# Nanobody design against CheD

The target is the probable chemoreceptor glutamine deamidase CheD from unclassified Spirochaetota.

Target sequence: MAFELINVGIADYGVSRSPDILRTILGSCVGICIYDPQSKIGGLSHIMLPTSKREYVNIRKYADTAIPAMLLDMEKMGCSRNSLIAKITGGATMFKHTENSLMGDIGKNNITTVRKILTNLGIKIVAEDVGGDYGRTIDFYLETGEVKIKTIGKETKII

Starting nanobody, numbered sequentially along the chain: EVQLVESGGGVVQPGRSLRLSCAASGFTLDDYVMHWVRQAPGKGLEWIGNIIDPDYIYYNPSLKSLVTISRDDSTNTLYLQMNSLRAEDTAIYYCARDDAGFTPIEYLEELAYWGKGTLVTVSS

Computed backbone of the complex, before any changes:
């Protein structure tokens, strides 16, 4: 069985189908894995920020513009909107050594906004691995819908 | 090809100000987390701060009152303004690109792309 490992960079997303694997590396950024179990089509979005106050920006950088754009691309591939589930991960505290909690934890703000967007879109979040103060490498297996999470100094987790 | 070129270093008297530049090519600054990091002679790396976009800029608390990070997206250039310079600010100053938004200090050496650095010497 031939598969393609597709790397999704920061401020970007990728969509594909079984048996491909979507990969990204996350710090305070959030990885949004959206999956249609029926068609085995999925998307991985690596957003940096919740929303933009600026016009004419990279729409894939922000949760509120990236998620709808990725969903449109997934629907063009043939997924059913009503079958979609989501898994989210990342959102670490980016500045462990800084006292930055007063002005907003960017990881927490990303997680909060992503949850709101997915809820408003009627997409159920079935698993999360968010927060902490460490980086994550994730592999989103489109054959199964599983998200494998590797973290330095921790056991590999599957969600 | 990704390149980062720092400039603006040199010898400066204590109490003066200095602005460093980091010219980026091969990528758009706004698409990445960009860091300023310094290394004093014989010391390890010290994180100065970062910028994600103009509304999301973060600083090392010990340096927060002394530094300002900004960038000019039209020239794809990152800046570090340093004020009230002290002898202990003598260091090589680097800009670095962060492709994952890593948790800072323990992972600085894992940042993907670094400039060659610019030397700042604060001397009377």
């Amino acid at each position: 069985m031939a598969f393609e490992l597709i790397n999704v960079g920061i401020a970007d997303y990728g969509v594909s189908r079984s048996p491909d694997i979507l990969r990204t590396i996350l710090g305070s950024c959030v990885g949004i894995c959206i999956y249609d179990p029926q068609s085995k089509i999925g998307g991985l979005s690596h957003i940096m920020l919740p929303t933009s106050k600026r016009e004419y920006v990279n729409i894939r950088k922000y949760a509120d513009t990236a998620i709808p754009a990725m969903l449109l691309d997934m629907e063009k591939m043939g997924c059913s909107r009503n079958s979609l589930i989501a898994k989210i991960t990342g959102g670490a505290t980016m500045f462990k050594h800084t006292e930055n909690s007063l002005m907003g934890d960017i990881g927490k703000n990303n997680i909060t906004t992503v949850r709101k967007i997915l809820t408003n879109l009627g997409i159920k979040i079935v698993a999360e691995d968010v927060g902490g103060d460490y980086g994550r490498t994730i592999d989103f297996y489109l054959e199964t819908g599983e998200v494998k999470i590797k973290t330095i100094g921790k056991e590999t987790k599957i969600i | 090809e990704v390149q980062l070129v720092e400039s603006g270093g040199g010898v400066v008297q204590p109490g003066r100000s200095l602005r460093l530049s980091c010219a980026a090519s091969g990528f758009t600054l706004d698409d990445y987390v960009m860091h300023w990091v310094r290394q004093a002679p014989g010391k390890g790396l010290e994180w100065i701060g970062n910028i994600i976009d103009p509304d999301y800029i973060y600083y090392n608390p010990s340096l927060k009152s002394l530094v300002t990070i900004s960038r000019d997206d039209s020239t794809n250039t990152l800046y570090l303004q340093m004020n009230s310079l002290r002898a202990e600010d003598t260091a090589i100053y680097y800009c670095a690109r962060d492709d994952a938004g890593f948790t800072p200090i323990e992972y600085l050496e894992e940042l993907a792309y670094w400039g060659k650095g610019t030397l700042v010497t604060v001397s009377s």

All structures and binding effects here are computational predictions, with no experimental measurements behind them.

## The CDR3 flank and CDR1

Predicted binding after E110L remains comparable, so the starting nanobody stays the working design. The binder's Glu110 has no steady partner, and leucine only grazes target Ile152. Binder Tyr107 also comes to rest against target Tyr134, without evident benefit.

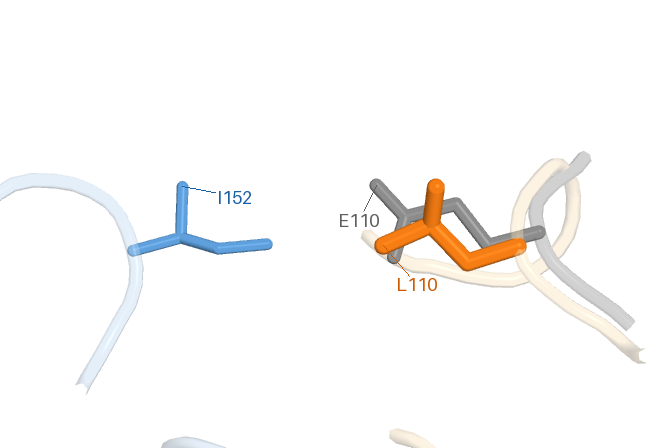
E110L beside target Ile152, with the old side chain in gray, the new one in orange and the target in blue. Here and below, any dashes link polar atoms that lie close in one sampled model; the text goes by what most predictions agree on, which may be fewer bonds.

What D30Y produces is essentially unaltered predicted binding, and the change is set aside. The binder's Asp30 forms salt bridges with target Arg54 and Lys61. Tyrosine keeps the backbone hydrogen bond to Lys61, lies against target Val57 and Lys61, and hydrogen-bonds to target Tyr62. Binder Ala100 gains contact with target Leu26, while binder Asp53 loses its links to Arg54 and Tyr62. The new packing may roughly offset the lost charge pairs.

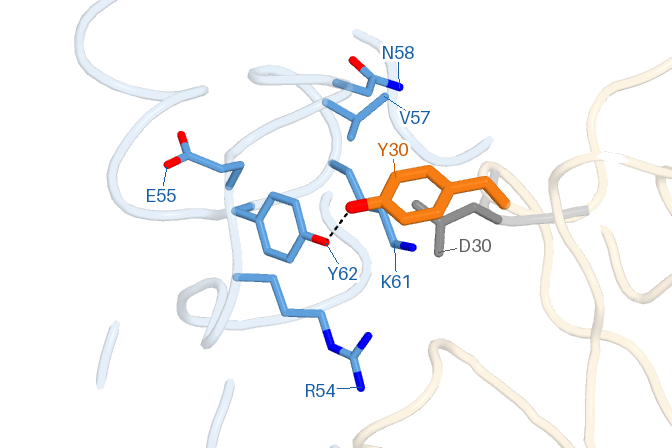
D30Y among target Arg54, Val57, Asn58, Lys61 and Tyr62.

## The binding loops around target Phe95 and Lys61

Of the working design and the Y58Q+P104D mutant, the better predicted binder is the mutant, which becomes the working design. Binder Tyr58 lightly touches target Asn100 and Ile106, and glutamine keeps only the latter contact. Binder Pro104 sits against target Met94, whereas aspartate merely brushes Met94 and Phe95. Elsewhere, binder Ile52 and Phe102 gain packing with target Met48 and Gly27, respectively. The benefit may come from how the loops settle, and neither change can be credited alone.

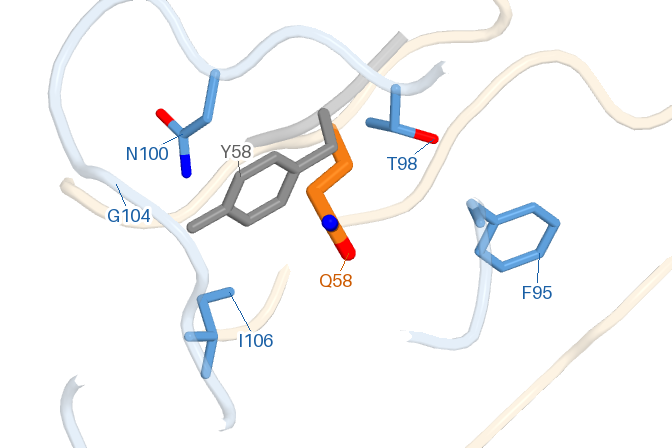
Y58Q with target Phe95, Thr98, Asn100 and Ile106.

For predicted binding, D55P+Y59W is harmful, and the pair is dropped. Binder Asp55 and Tyr59 make only glancing contacts, while the new proline meets target Leu102 and the tryptophan meets target Asn100. Despite these and other gains, binder Ile52 loses its contact with target Met48 and its backbone hydrogen bond to target Lys61, and binder Asp53 loses its bond to target Tyr62. A shift of CDR2 could account for the cost.

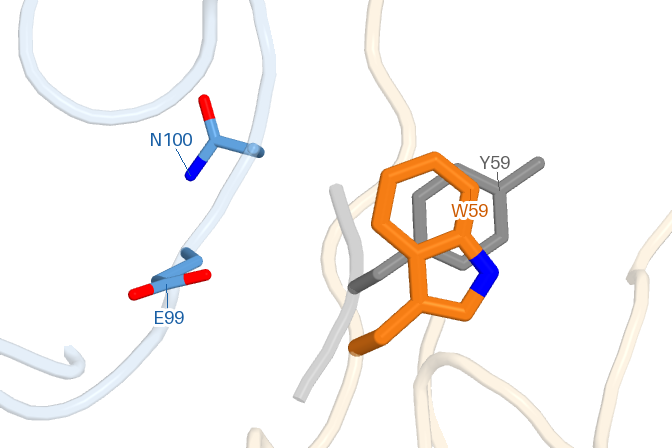
Y59W next to target Glu99 and Asn100.

Engineered into the working design, P54E+I105F is predicted to loosen binding and is not kept. Binder Pro54 rests on target Arg54, but glutamate finds no stable partner despite its complementary charge. Binder Phe105 engages target Phe95 more fully than isoleucine does, and binder Asp53 and Asp55 gain salt bridges to target Lys53. However, the hydrogen bonds from binder Ile52 to target Lys61 and from binder Asp53 to target Tyr62 disappear again, which may outweigh the additions.

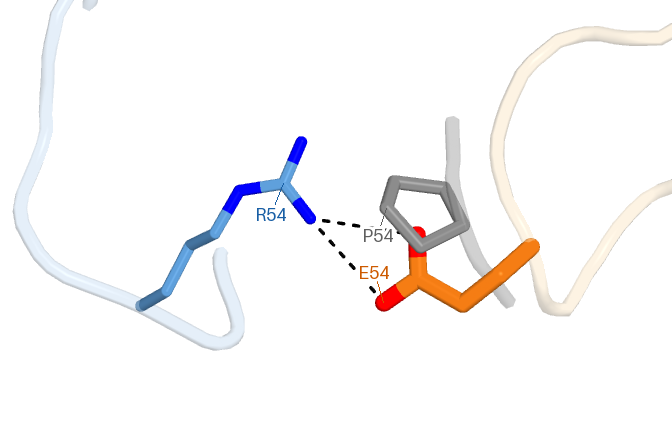
P54E beside target Arg54.

Modelled binding after D31M+T103F deteriorates sharply, so the working design stands. Binder Asp31 hydrogen-bonds to target Asn58, where methionine offers only packing. At binder position 103, threonine contacts target Phe95, and phenylalanine also reaches target Ser28 and Met94. Binder Asp53 loses contact with target Leu49. The missing hydrogen bond or the extra bulk in CDR3 could be responsible, but this mutant cannot separate them.

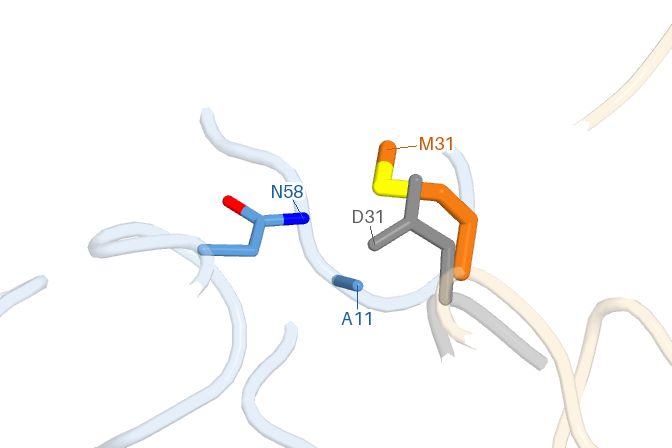
D31M with target Ala11 and Asn58.

What D53S+Y59F produces is weaker computed binding, and it is discarded. Binder Asp53 touches target Leu49, pairs with Arg54 and hydrogen-bonds to Tyr62, while serine retains only a faint contact with Leu49. Binder position 59 skims target Thr98 with either ring. Binder Asp30 also loses its bridge to Arg54, and binder Ile52 loses its hold on target Met48 and Lys61, although binder Tyr56 gains a hydrogen bond to target Asn109. Since D30Y tolerates the loss of Asp53's polar contacts, the wider disturbance around Ile52 may matter more.

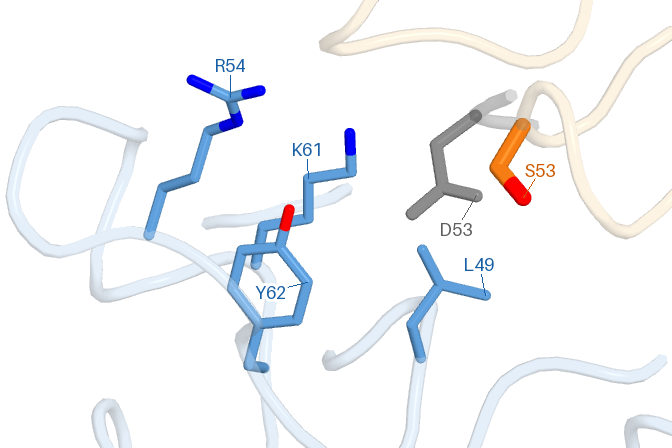
D53S among target Leu49, Arg54, Lys61 and Tyr62.

## CDR3 and CDR2 against the target's nonpolar patches

Of the working design and the T103S+D104G mutant, neither is predicted to bind better, so the working design is retained. Binder Thr103 lies against target Phe95, and binder Asp104 is loosely in touch with target Met94 and Phe95. Both smaller replacements just reach Met94, suggesting that the original side chains contribute little at this stage.

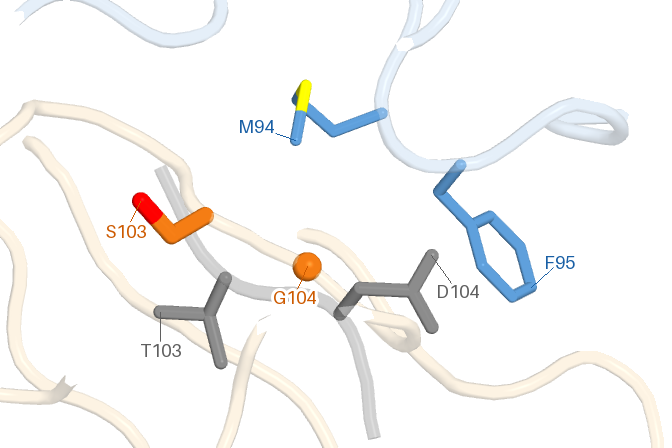
T103S+D104G near target Met94 and Phe95.

For predicted binding, Y56S is inconsequential and is not adopted. Binder Tyr56 spans target Leu49, Met103 and Ile106, whereas serine contacts only Leu49. An aromatic ring suits such a nonpolar patch, and the contacts do not explain why it is dispensable.

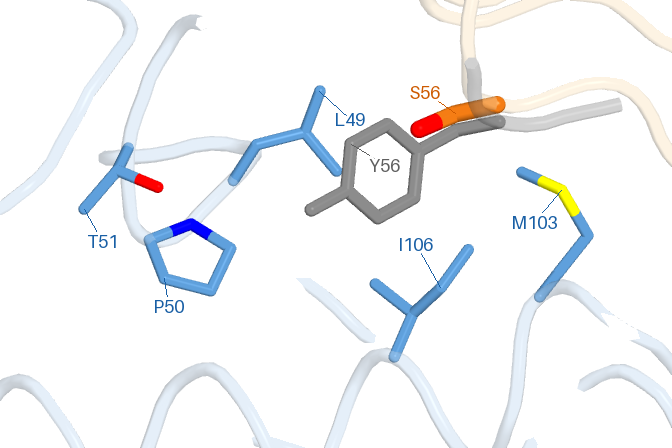
Y56S with target Leu49, Met103 and Ile106.

Introduced into the working design, D104F preserves predicted binding, and Asp104 stays. Phenylalanine replaces the aspartate's slight contacts with packing across target Thr93, Met94, Asp133 and Tyr134, to no advantage. Designs with aspartate, glycine or phenylalanine here fare alike, so the earlier gain from Y58Q+P104D probably does not depend on a negative charge.

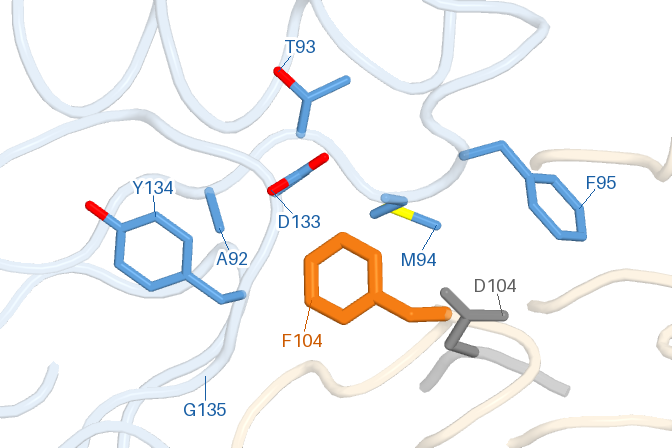
D104F among target Thr93, Met94, Phe95, Asp133 and Tyr134.

## CDR1 at target Asn58, and the CDR3 periphery

Predicted binding after D31N improves, and the change joins the working design. Both aspartate and asparagine hydrogen-bond to target Asn58, so the contacts alone do not explain the gain. One inference is that a neutral amide makes the same bond at a lower cost of shedding water than a carboxylate pays.

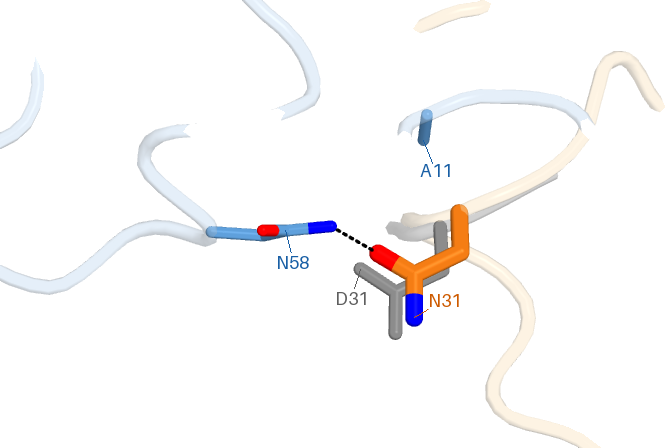
D31N with target Ala11 and Asn58.

What E106L produces is much the same computed binding, and it is left out. Neither glutamate nor leucine holds a lasting contact with the target, consistent with a position where charge and hydrophobicity matter little.

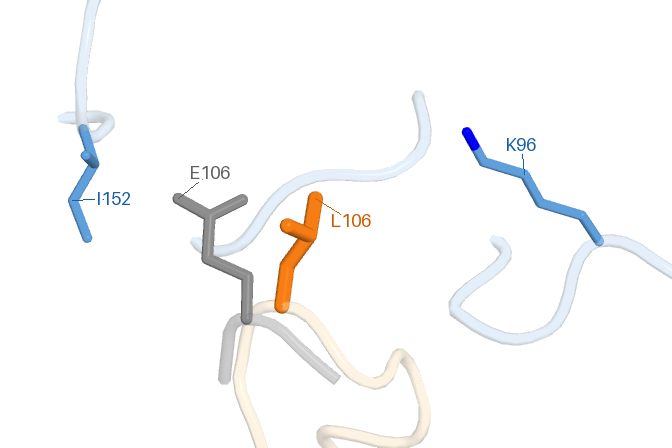
E106L with target Lys96 and Ile152.

Between the working design and the L111S mutant, the better predicted binder is the mutant, and it is carried forward. Neither leucine nor serine makes steady contact with the target. However, binder Thr103 gains a backbone-to-backbone hydrogen bond with target Phe95, along with packing against target Asp133 and a hydrogen bond to its backbone. Binder Phe102 loses contact with target Gly27. The effect appears indirect, perhaps through a reseating of CDR3.

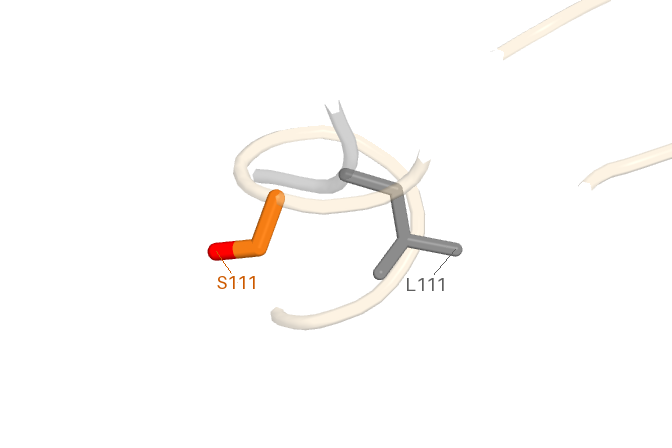
L111S, with no target residue close enough to be drawn.

## Contacts around target Gly27, Asn58 and Asn100

For predicted binding, N31I+A100K is very harmful, and the pair is rejected. Isoleucine trades binder Asn31's hydrogen bond to target Asn58 for marginal contacts. Binder Ala100 nestles against target Ile25 and Leu26 and makes backbone hydrogen bonds with target Gly27, Ser28 and Cys29, while lysine keeps only the Ile25 and Gly27 contacts. Target Arg54 also loses its salt bridges to binder Asp30 and Asp73, pairing with binder Asp55 instead. Lysine may be too large for this close approach, though either change could drive the loss.

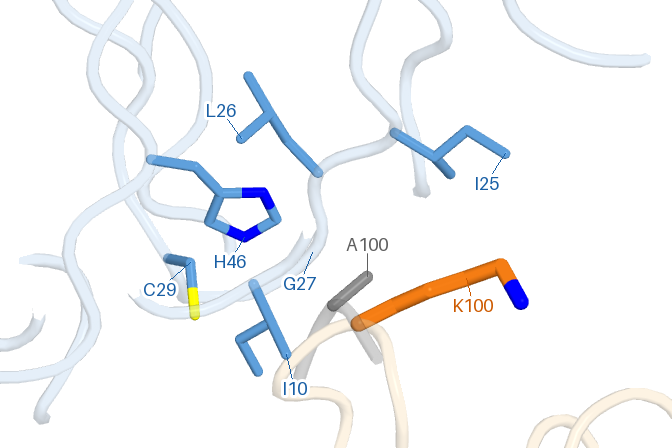
A100K among target Ile25, Leu26, Gly27, Cys29 and His46.

Built into the working design, Q58S is expected to preserve binding, and glutamine is kept. Binder Gln58 sits at the fringe of target Met94, Thr98 and Asn100, whereas serine hydrogen-bonds to Asn100. That bond may do little more than replace one to water.

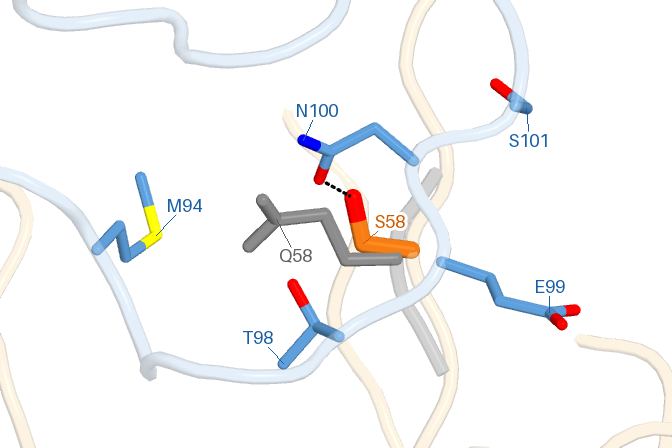
Q58S near target Met94, Thr98 and Asn100.

## The whole interface

The best design carries D31N+Y58Q+P104D+L111S. It is predicted to bind far better than the starting nanobody, and its interface is modelled with confidence.

Final sequence: EVQLVESGGGVVQPGRSLRLSCAASGFTLDNYVMHWVRQAPGKGLEWIGNIIDPDYIQYNPSLKSLVTISRDDSTNTLYLQMNSLRAEDTAIYYCARDDAGFTDIEYLEESAYWGKGTLVTVSS

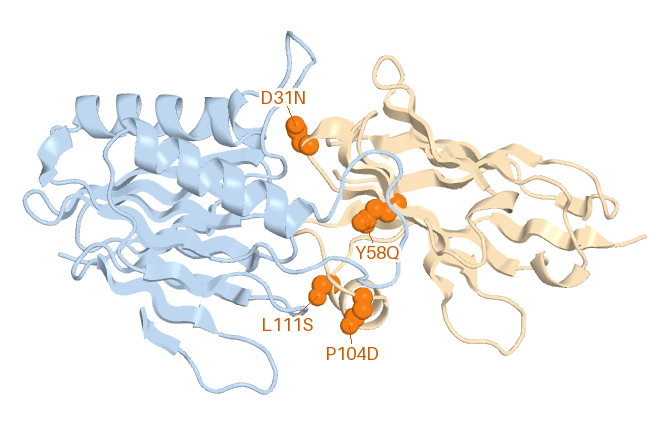
The final complex, with the target in pale blue, the binder in pale orange and the side chains of D31N+Y58Q+P104D+L111S as orange spheres.

The predictions favor a CDR3 that meets CheD backbone to backbone. Small residues, binder Ala100 and Gly101, lie along target Gly27 to Cys29, and binder Thr103 bonds to target Phe95 and Asp133. Serine is preferred to leucine at binder position 111, apparently for its effect on this loop. Binder His35, Trp47 and Leu108 supply packing around target Phe95.

At binder position 31, the predictions favor neutral asparagine as the partner of target Asn58. They also favor keeping binder Ile52, Asp53 and Pro54 as they are beside target Leu49, Arg54 and Lys61, since every mutant that loses Ile52's backbone bond to Lys61 fares worse. Binder Asp30 complements this basic patch, though tyrosine serves about as well.

Binder positions 56, 58, 104, 106 and 110 tolerate the alternatives tried, but Y58Q+P104D is worth retaining over the starting pair. The predictions argue against nonpolar residues at binder position 31 and bulky ones at 100 or 103, with the caveat that these appear only in paired changes. Added hydrophobic contact alone brings no predicted gain in these mutants.